# Tuning a nanobody against a PBP domain-containing protein

How do you grip a surface that mixes charges, polar groups and small greasy side chains? Every polar group a binder covers must give up its water, and it needs a suitable partner in return. That is the problem posed by a patch of strands and loops on a PBP domain-containing protein from the Bacteroidota/Chlorobiota group. None of these binders has been made or assayed; all structures and outcomes are computed.

Target, possibly one domain of a longer protein: MNKLYSIIILLLISFATEVSAQSYQVIVNESNSTAEISKGDLSDIFLKKKTKWDYGSAITPVDLNARSGVREAFSKDIHGRGIGAIRSYWQQAAFSGAGTAPLERSGDAEVIDFVKSNPGAVGYISADTDAAGVKVLSIN

Starting nanobody: QVQLQESGGGLVQAGGSLRLSCAASGSTVSINIMTWYRQAPGKQREWVATMMKNGKTNYASSVEGRFTLSRDNAKNTVYLQMNSLKPEDTAVYYCNLSRKGKQYWGQGTQVTVSS

Predicted complex (target, then binder):
Amino acid sequence: MNKLYSIIILLLISFATEVSAQSYQVIVNESNSTAEISKGDLSDIFLKKKTKWDYGSAITPVDLNARSGVREAFSKDIHGRGIGAIRSYWQQAAFSGAGTAPLERSGDAEVIDFVKSNPGAVGYISADTDAAGVKVLSIN
Amino acid sequence: QVQLQESGGGLVQAGGSLRLSCAASGSTVSINIMTWYRQAPGKQREWVATMMKNGKTNYASSVEGRFTLSRDNAKNTVYLQMNSLKPEDTAVYYCNLSRKGKQYWGQGTQVTVSS
Repeated sequence: MNKLYSIIILLLISFATEVSAQSYQVIVNESNSTAEISKGDLSDIFLKKKTKWDYGSAITPVDLNARSGVREAFSKDIHGRGIGAIRSYWQQAAFSGAGTAPLERSGDAEVIDFVKSNPGAVGYISADTDAAGVKVLSIN
Repeated sequence: QVQLQESGGGLVQAGGSLRLSCAASGSTVSINIMTWYRQAPGKQREWVATMMKNGKTNYASSVEGRFTLSRDNAKNTVYLQMNSLKPEDTAVYYCNLSRKGKQYWGQGTQVTVSS
């Protein structure tokens, strides 16, 4: 009886893989020629493991601040981990001299302003925020 | 083999309108990312507008409110309605189809806006 309910729950979870729209959208400068990006590449970008766009220009990732629910959603979806684990990653990187965390901005408007002004920038904002003046990337 | 053919360009007075068409073959516009770019002589190619797989549209700041994307799935065609045209909109307009990270380009259509 209990094993049957567990199998049904697992099957329902499997079928929900494409149920909801993401709570965030990824934005880049209008001059960026990228059309699509994978979750893996996004994770590598924000962990500074990927530092150049395919067209050769430097990537400038920008995070929302740690209190942002949008940042928590992005971190869980893209990195597979919450903000706390990402903070620990950067604490270790800073201690060992391997690198420093991305710049932070306090809200969607500030992320948009940064991305508008910086050709190599990439950030994320609430899916509900109007992305006027920046280019939205599709996540594949 | 994916092929894109732009049409609908031409000469128009400032304040006028044109509708560009991008007809696709070898792939379906409704399941791909469809993008318009433009390039004026001596300038870098610039992004104009994107229609995403889910149908959402996103416009460059220079064209927001004046240009509108649409598609006709039966004709496998994407349209760019361009209103309130300015001399600064003069360029060759290119259609782009992106599928699974691979991009396909049309040969372009000339738009000339005279003052």

Numbering is sequential along each chain, with no antibody scheme applied. Substitutions are always in the binder, and each mutant is built from and compared with the incumbent, the best design so far.

## Asn58 to Glu

Problem: Asn58, in CDR2, hydrogen-bonds to the backbone of target Val134 and Val136 and rests against Val136. What happens when it becomes Glu?

Solution: The mutant scores far below the incumbent, and no reliable complex emerges. An amide can donate and accept hydrogen bonds, whereas a carboxylate only accepts, so a backbone carbonyl probably loses its partner.

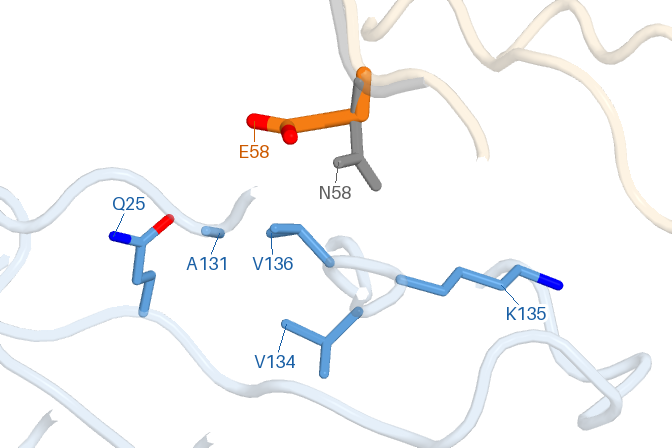
Asn58 to Glu, overlaid on the earlier pose near target Val134 and Val136, with the old side chain gray, the new one orange and target residues blue. Here and below, any dashes link polar atoms that lie close in one sampled model; the text counts only contacts that most of the models share.

## Asn58 to Asp

Problem: Asp has nearly the same shape as Asn58. How does it fare against that same stretch of target backbone?

Solution: Predicted affinity decreases sharply, again without a dependable binding mode. Since Asp adds no length, charge or the missing donor is a likelier culprit than size.

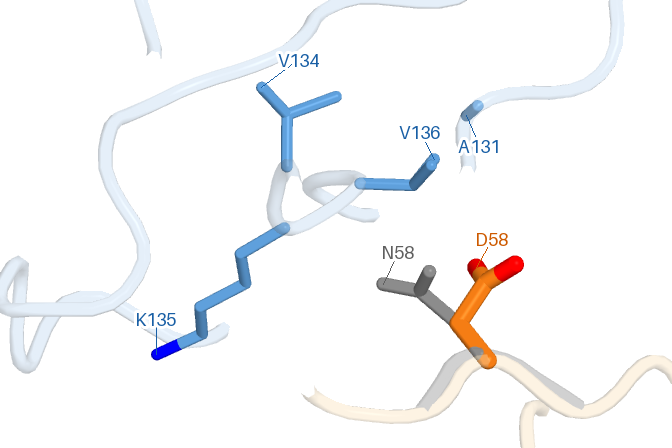
Asn58 to Asp, overlaid on the earlier pose beside target Val134, Lys135 and Val136.

## Arg99 to Lys and Gly101 to Tyr

Problem: Both CDR3 residues only graze target Glu36. What comes of changing Arg99 to Lys and Gly101 to Tyr?

Solution: This mutant is superior by the score and becomes the incumbent. Lys99 stays marginal, but Tyr101 lies against target Glu36, Ile37 and Asn140, hydrogen-bonding to Asn140 and, through its backbone, to Glu36. Binder Lys53 also reaches Asn140, and Trp47 meets target Val134. The ring plausibly covers surface that Gly left bare, though this pair alone cannot apportion credit.

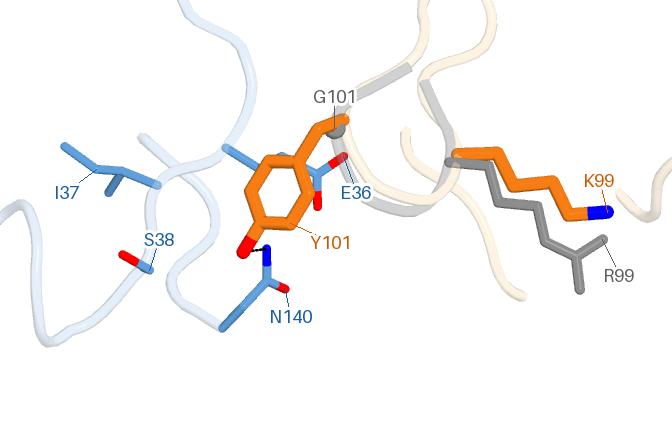
Arg99 to Lys and Gly101 to Tyr, with target Glu36, Ile37, Ser38 and Asn140.

## Ile33 to Val

Problem: Ile33, in CDR1, leans on target Glu36 and Ser138. What does shortening it to Val do?

Solution: The substitution is predicted to be helpful and is carried forward. Val33 only brushes target Ala35, Glu36 and Ser138. It may relieve crowding, but the contacts do not explain the gain.

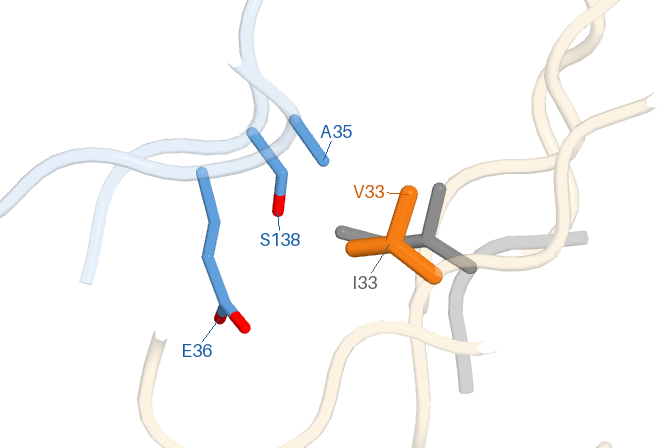
Ile33 to Val, with target Ala35, Glu36 and Ser138.

## Tyr101 to Asn and Lys102 to Val

Problem: Tyr101 spans target Glu36, Ile37 and Asn140, while Lys102 has no lasting contact. How do Asn101 and Val102 compare?

Solution: They score far below the incumbent. Asn101 keeps the hydrogen bonds but not the ring's close contacts, and Val102 stays unengaged. Binder Lys53 loses its bond to Asn140, and Gln103 its bond to the backbone of target Ser33. Lost packing is a plausible cause, although Val102 may contribute.

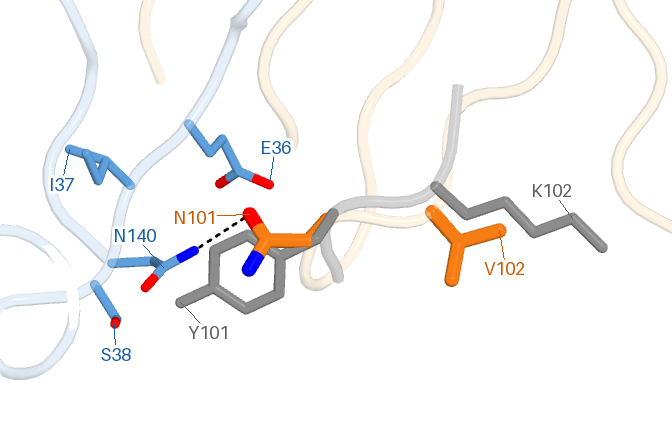
Tyr101 to Asn and Lys102 to Val, with target Glu36, Ile37, Ser38 and Asn140.

## Ser98 to Lys

Problem: Ser98, in CDR3, hydrogen-bonds to target Glu36. How does Lys fare beside this acid?

Solution: The mutant is markedly inferior by the score. Lys98 touches Glu36 without forming a salt bridge, while Tyr101 loses its hold on Glu36 and Lys53 its bond to Asn140. The long side chain seems to disrupt its neighbors, despite its complementary charge.

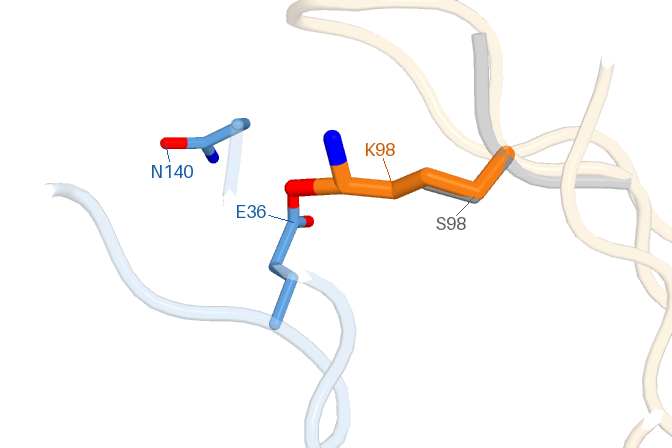
Ser98 to Lys near target Glu36 and Asn140, with the old binder overlaid on the new pose.

## Thr50 to Asp

Problem: Thr50, in CDR2, makes glancing contact with target Lys135. What follows from placing Asp here?

Solution: Predicted affinity falls steeply, and the complex can no longer be modelled with confidence. Stripping water from a carboxylate may cost more than the nearby Lys repays.

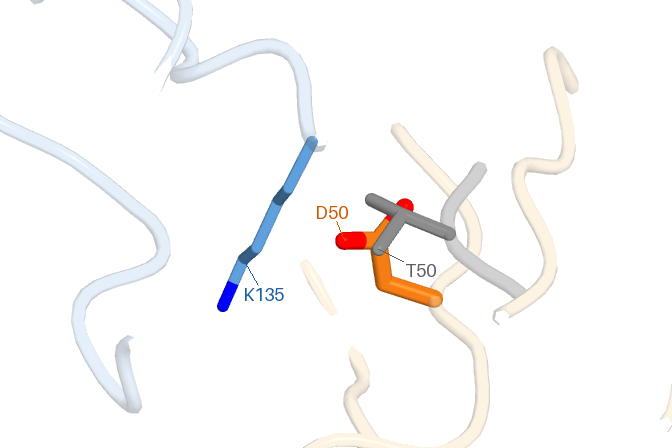
Thr50 to Asp, with target Lys135.

## Asn58 to Asp and Tyr101 to His

Problem: Asn58 bonds to the target backbone at Val134 and Val136, and Tyr101 covers Glu36, Ile37 and Asn140. What if they become Asp and His?

Solution: The pair is predicted to be very harmful, leaving the binder's placement uncertain. Asp58 did the same alone, so little can be concluded about His101.

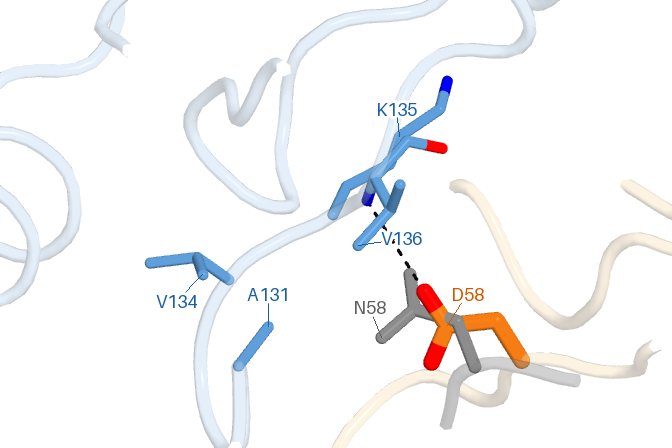
Asn58 to Asp, with target Ala131, Val134, Lys135 and Val136.

## Ser98 to Tyr and Lys100 to Leu

Problem: Ser98 hydrogen-bonds to target Glu36, which Lys100 just skims. How does CDR3 respond to Tyr98 and Leu100?

Solution: The mutant scores far lower. The binder docks differently, with Tyr98 against target Arg87, Trp90, Gln91 and Ala101, and Leu100 faintly touching Arg87. Bulk at 98 may be incompatible with the original fit, though the substitutions cannot be separated.

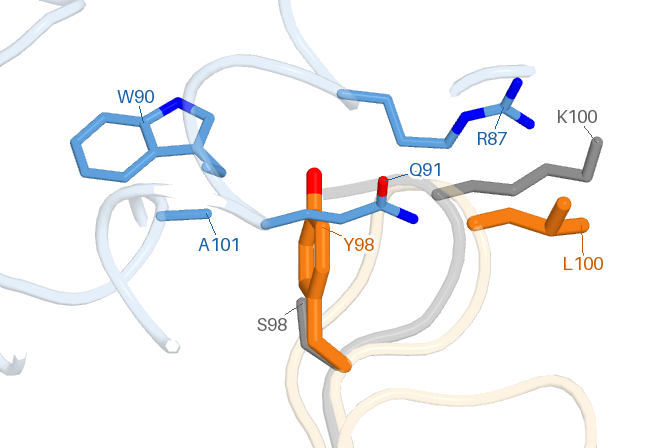
Ser98 to Tyr and Lys100 to Leu near target Arg87, Trp90, Gln91 and Ala101, with the old binder overlaid on the new pose.

## Tyr101 to Gly

Problem: Tyr101 meets target Glu36, Ile37 and Asn140. What happens when it alone reverts to Gly?

Solution: Predicted affinity decreases. Gly101 retains only the backbone bond to Glu36, and the bonds from Lys53 to target Asn140 and from Gln103 to target Ser33 disappear. This isolates a contribution from the Tyr side chain, which probably also steadies neighboring contacts.

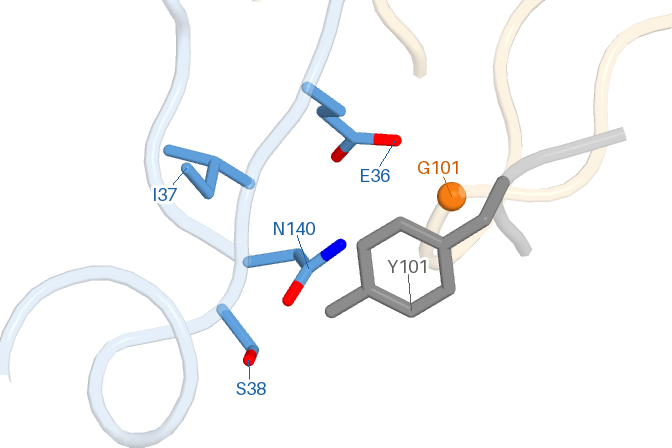
Tyr101 to Gly, with target Glu36, Ile37, Ser38 and Asn140.

## Lys100 to Asn

Problem: Lys100 has only slight contact with target Glu36. What does a shorter, neutral Asn do?

Solution: It scores above the incumbent and takes its place. The backbones of Asn100 and Lys99 now both hydrogen-bond to Glu36, and Ser98 nestles against it. The benefit probably comes from a loop shape that presents its main chain to the acid.

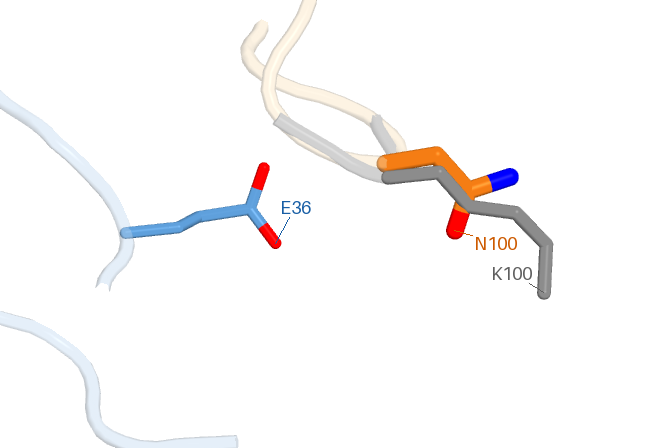
Lys100 to Asn, with target Glu36.

## Lys53 to Tyr and Asn58 to Asp

Problem: In CDR2, Lys53 forms a salt bridge with target Glu36 and a hydrogen bond with Asn140, while Asn58 holds the backbone of Val134 and Val136. How do Tyr53 and Asp58 perform?

Solution: They are far inferior by the score, with no trustworthy docked structure. Tyr cannot form the salt bridge, but Asp58 could account for the result by itself.

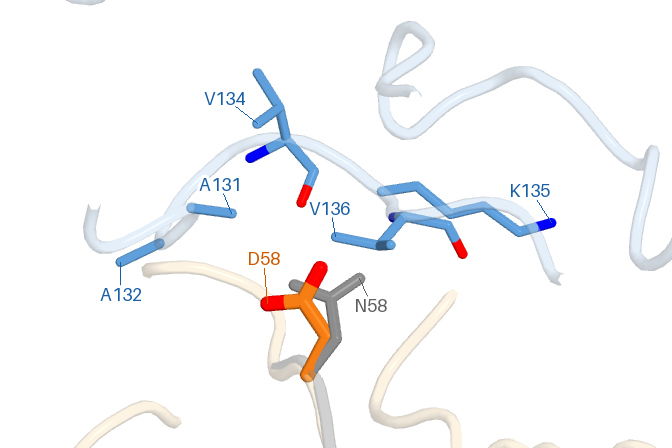
Asn58 to Asp, overlaid on the earlier pose beside target Val134, Lys135 and Val136.

## Asn58 to Gln and Tyr101 to Phe

Problem: Asn58 bonds to the backbone of target Val134 and Val136, and Tyr101 to Asn140. What is the effect of lengthening the amide to Gln and removing the hydroxyl to give Phe?

Solution: Predicted affinity drops substantially. Gln58 preserves the backbone bonds, consistent with an amide suiting that spot. Phe101 still covers its patch and adds target Ser38, but has no bond to Asn140. Binder Asn32 gains a bond to Glu36, while Lys53 loses both its partners and Trp47 leaves Val134. Either substitution could have shifted the fit.

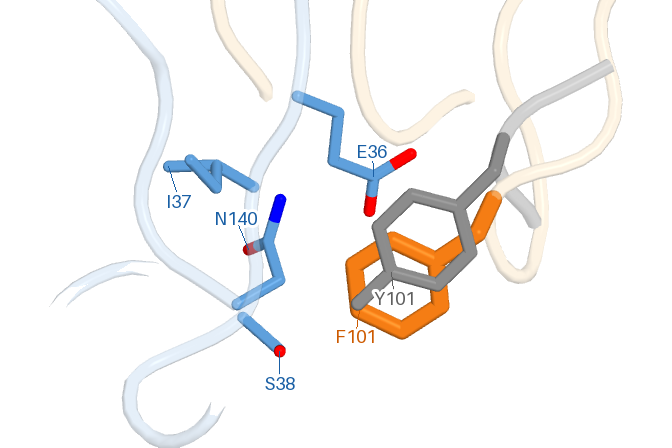
Tyr101 to Phe, with target Glu36, Ile37, Ser38 and Asn140.

## Lys56 to Pro

Problem: Lys56, in CDR2, hydrogen-bonds to target Gln25. What does Pro do here?

Solution: The mutant scores far below the incumbent and has no well-defined position on the target. Pro cannot donate that bond, and its rigid ring may distort the loop leading to Asn58.

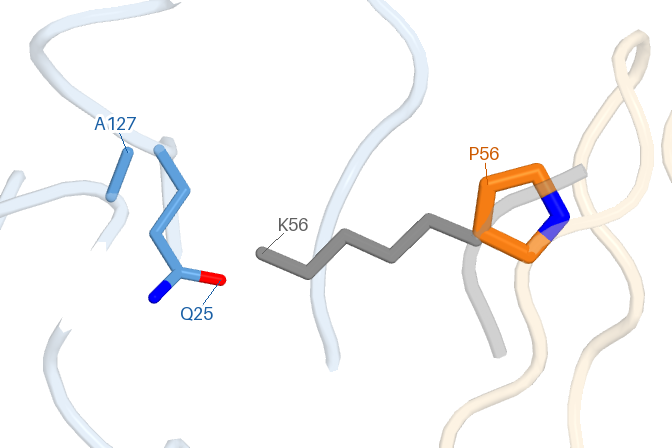
Lys56 to Pro, with target Gln25 and Ala127.

## Asn100 to Asp

Problem: Asn100 bonds to target Glu36 through its backbone. How does Asp behave here?

Solution: The substitution is predicted to be harmless, but brings no clear gain, so Asn stays. Asp100 keeps the backbone bond, which likely explains why its charge is tolerated.

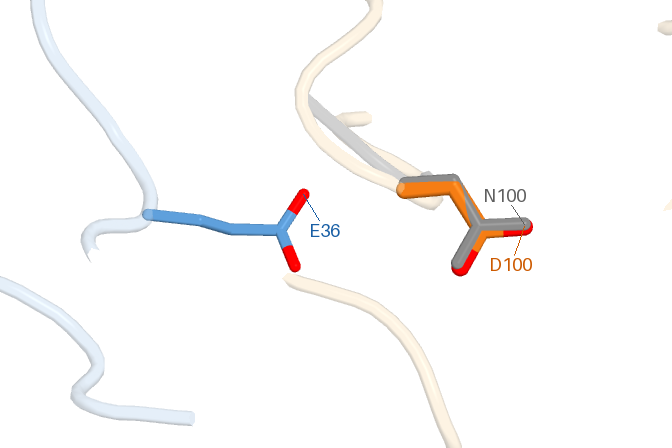
Asn100 to Asp, with target Glu36.

## Ile31 to Gly

Problem: Ile31, in CDR1, has no persistent contact with the target. What happens when it becomes Gly?

Solution: The score is essentially unchanged, and the incumbent stands. Gly31 is likewise out of contact, which probably explains the indifference, although binder Met52 now touches target Leu137.

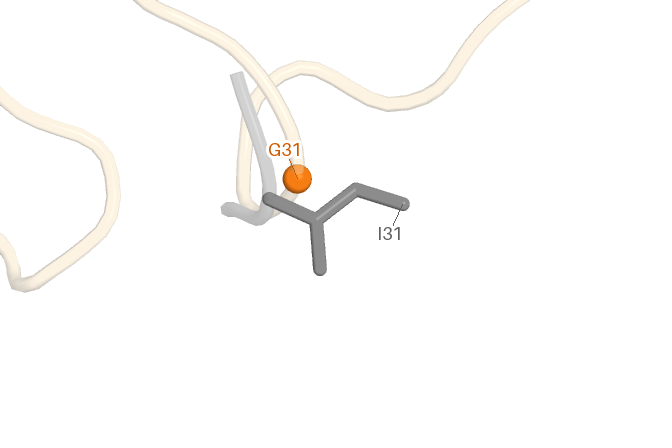
Ile31 to Gly, with no target residue close enough to be drawn.

## The resulting design

The best design carries Ile33 to Val, Arg99 to Lys, Lys100 to Asn and Gly101 to Tyr. It scores far above the starting nanobody, and its interface is predicted with confidence.

Final nanobody: QVQLQESGGGLVQAGGSLRLSCAASGSTVSINVMTWYRQAPGKQREWVATMMKNGKTNYASSVEGRFTLSRDNAKNTVYLQMNSLKPEDTAVYYCNLSKNYKQYWGQGTQVTVSS

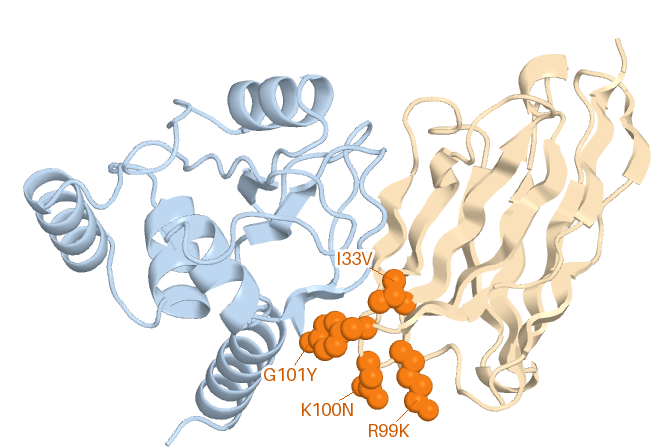
The whole final complex, with the target pale blue, the binder pale orange and side chains that differ from the start as orange spheres.

## What this target wants

Around target Glu36, the predictions favor a snug polar cradle: a small Ser at binder position 98, backbone hydrogen bonds from 99 through 101, and a salt bridge from Lys53. They prefer Val to Ile at 33, accept Asn or Asp at 100, and favor Tyr at 101, whose ring covers target Ile37 and whose hydroxyl can bond to Asn140.

Along target Val134 to Val136, they favor a neutral amide, Asn58, facing the backbone, with binder Trp47 and Met52 supplying nonpolar contact. Binder Lys56 adds a bond to target Gln25.

The predictions argue against acids at binder positions 50 and 58, long or bulky residues at 98, Pro at 56 and loss of the Tyr at 101. An opposite charge nearby is not enough: the better-scoring designs fit closely and give the target's polar groups suitable hydrogen-bond partners.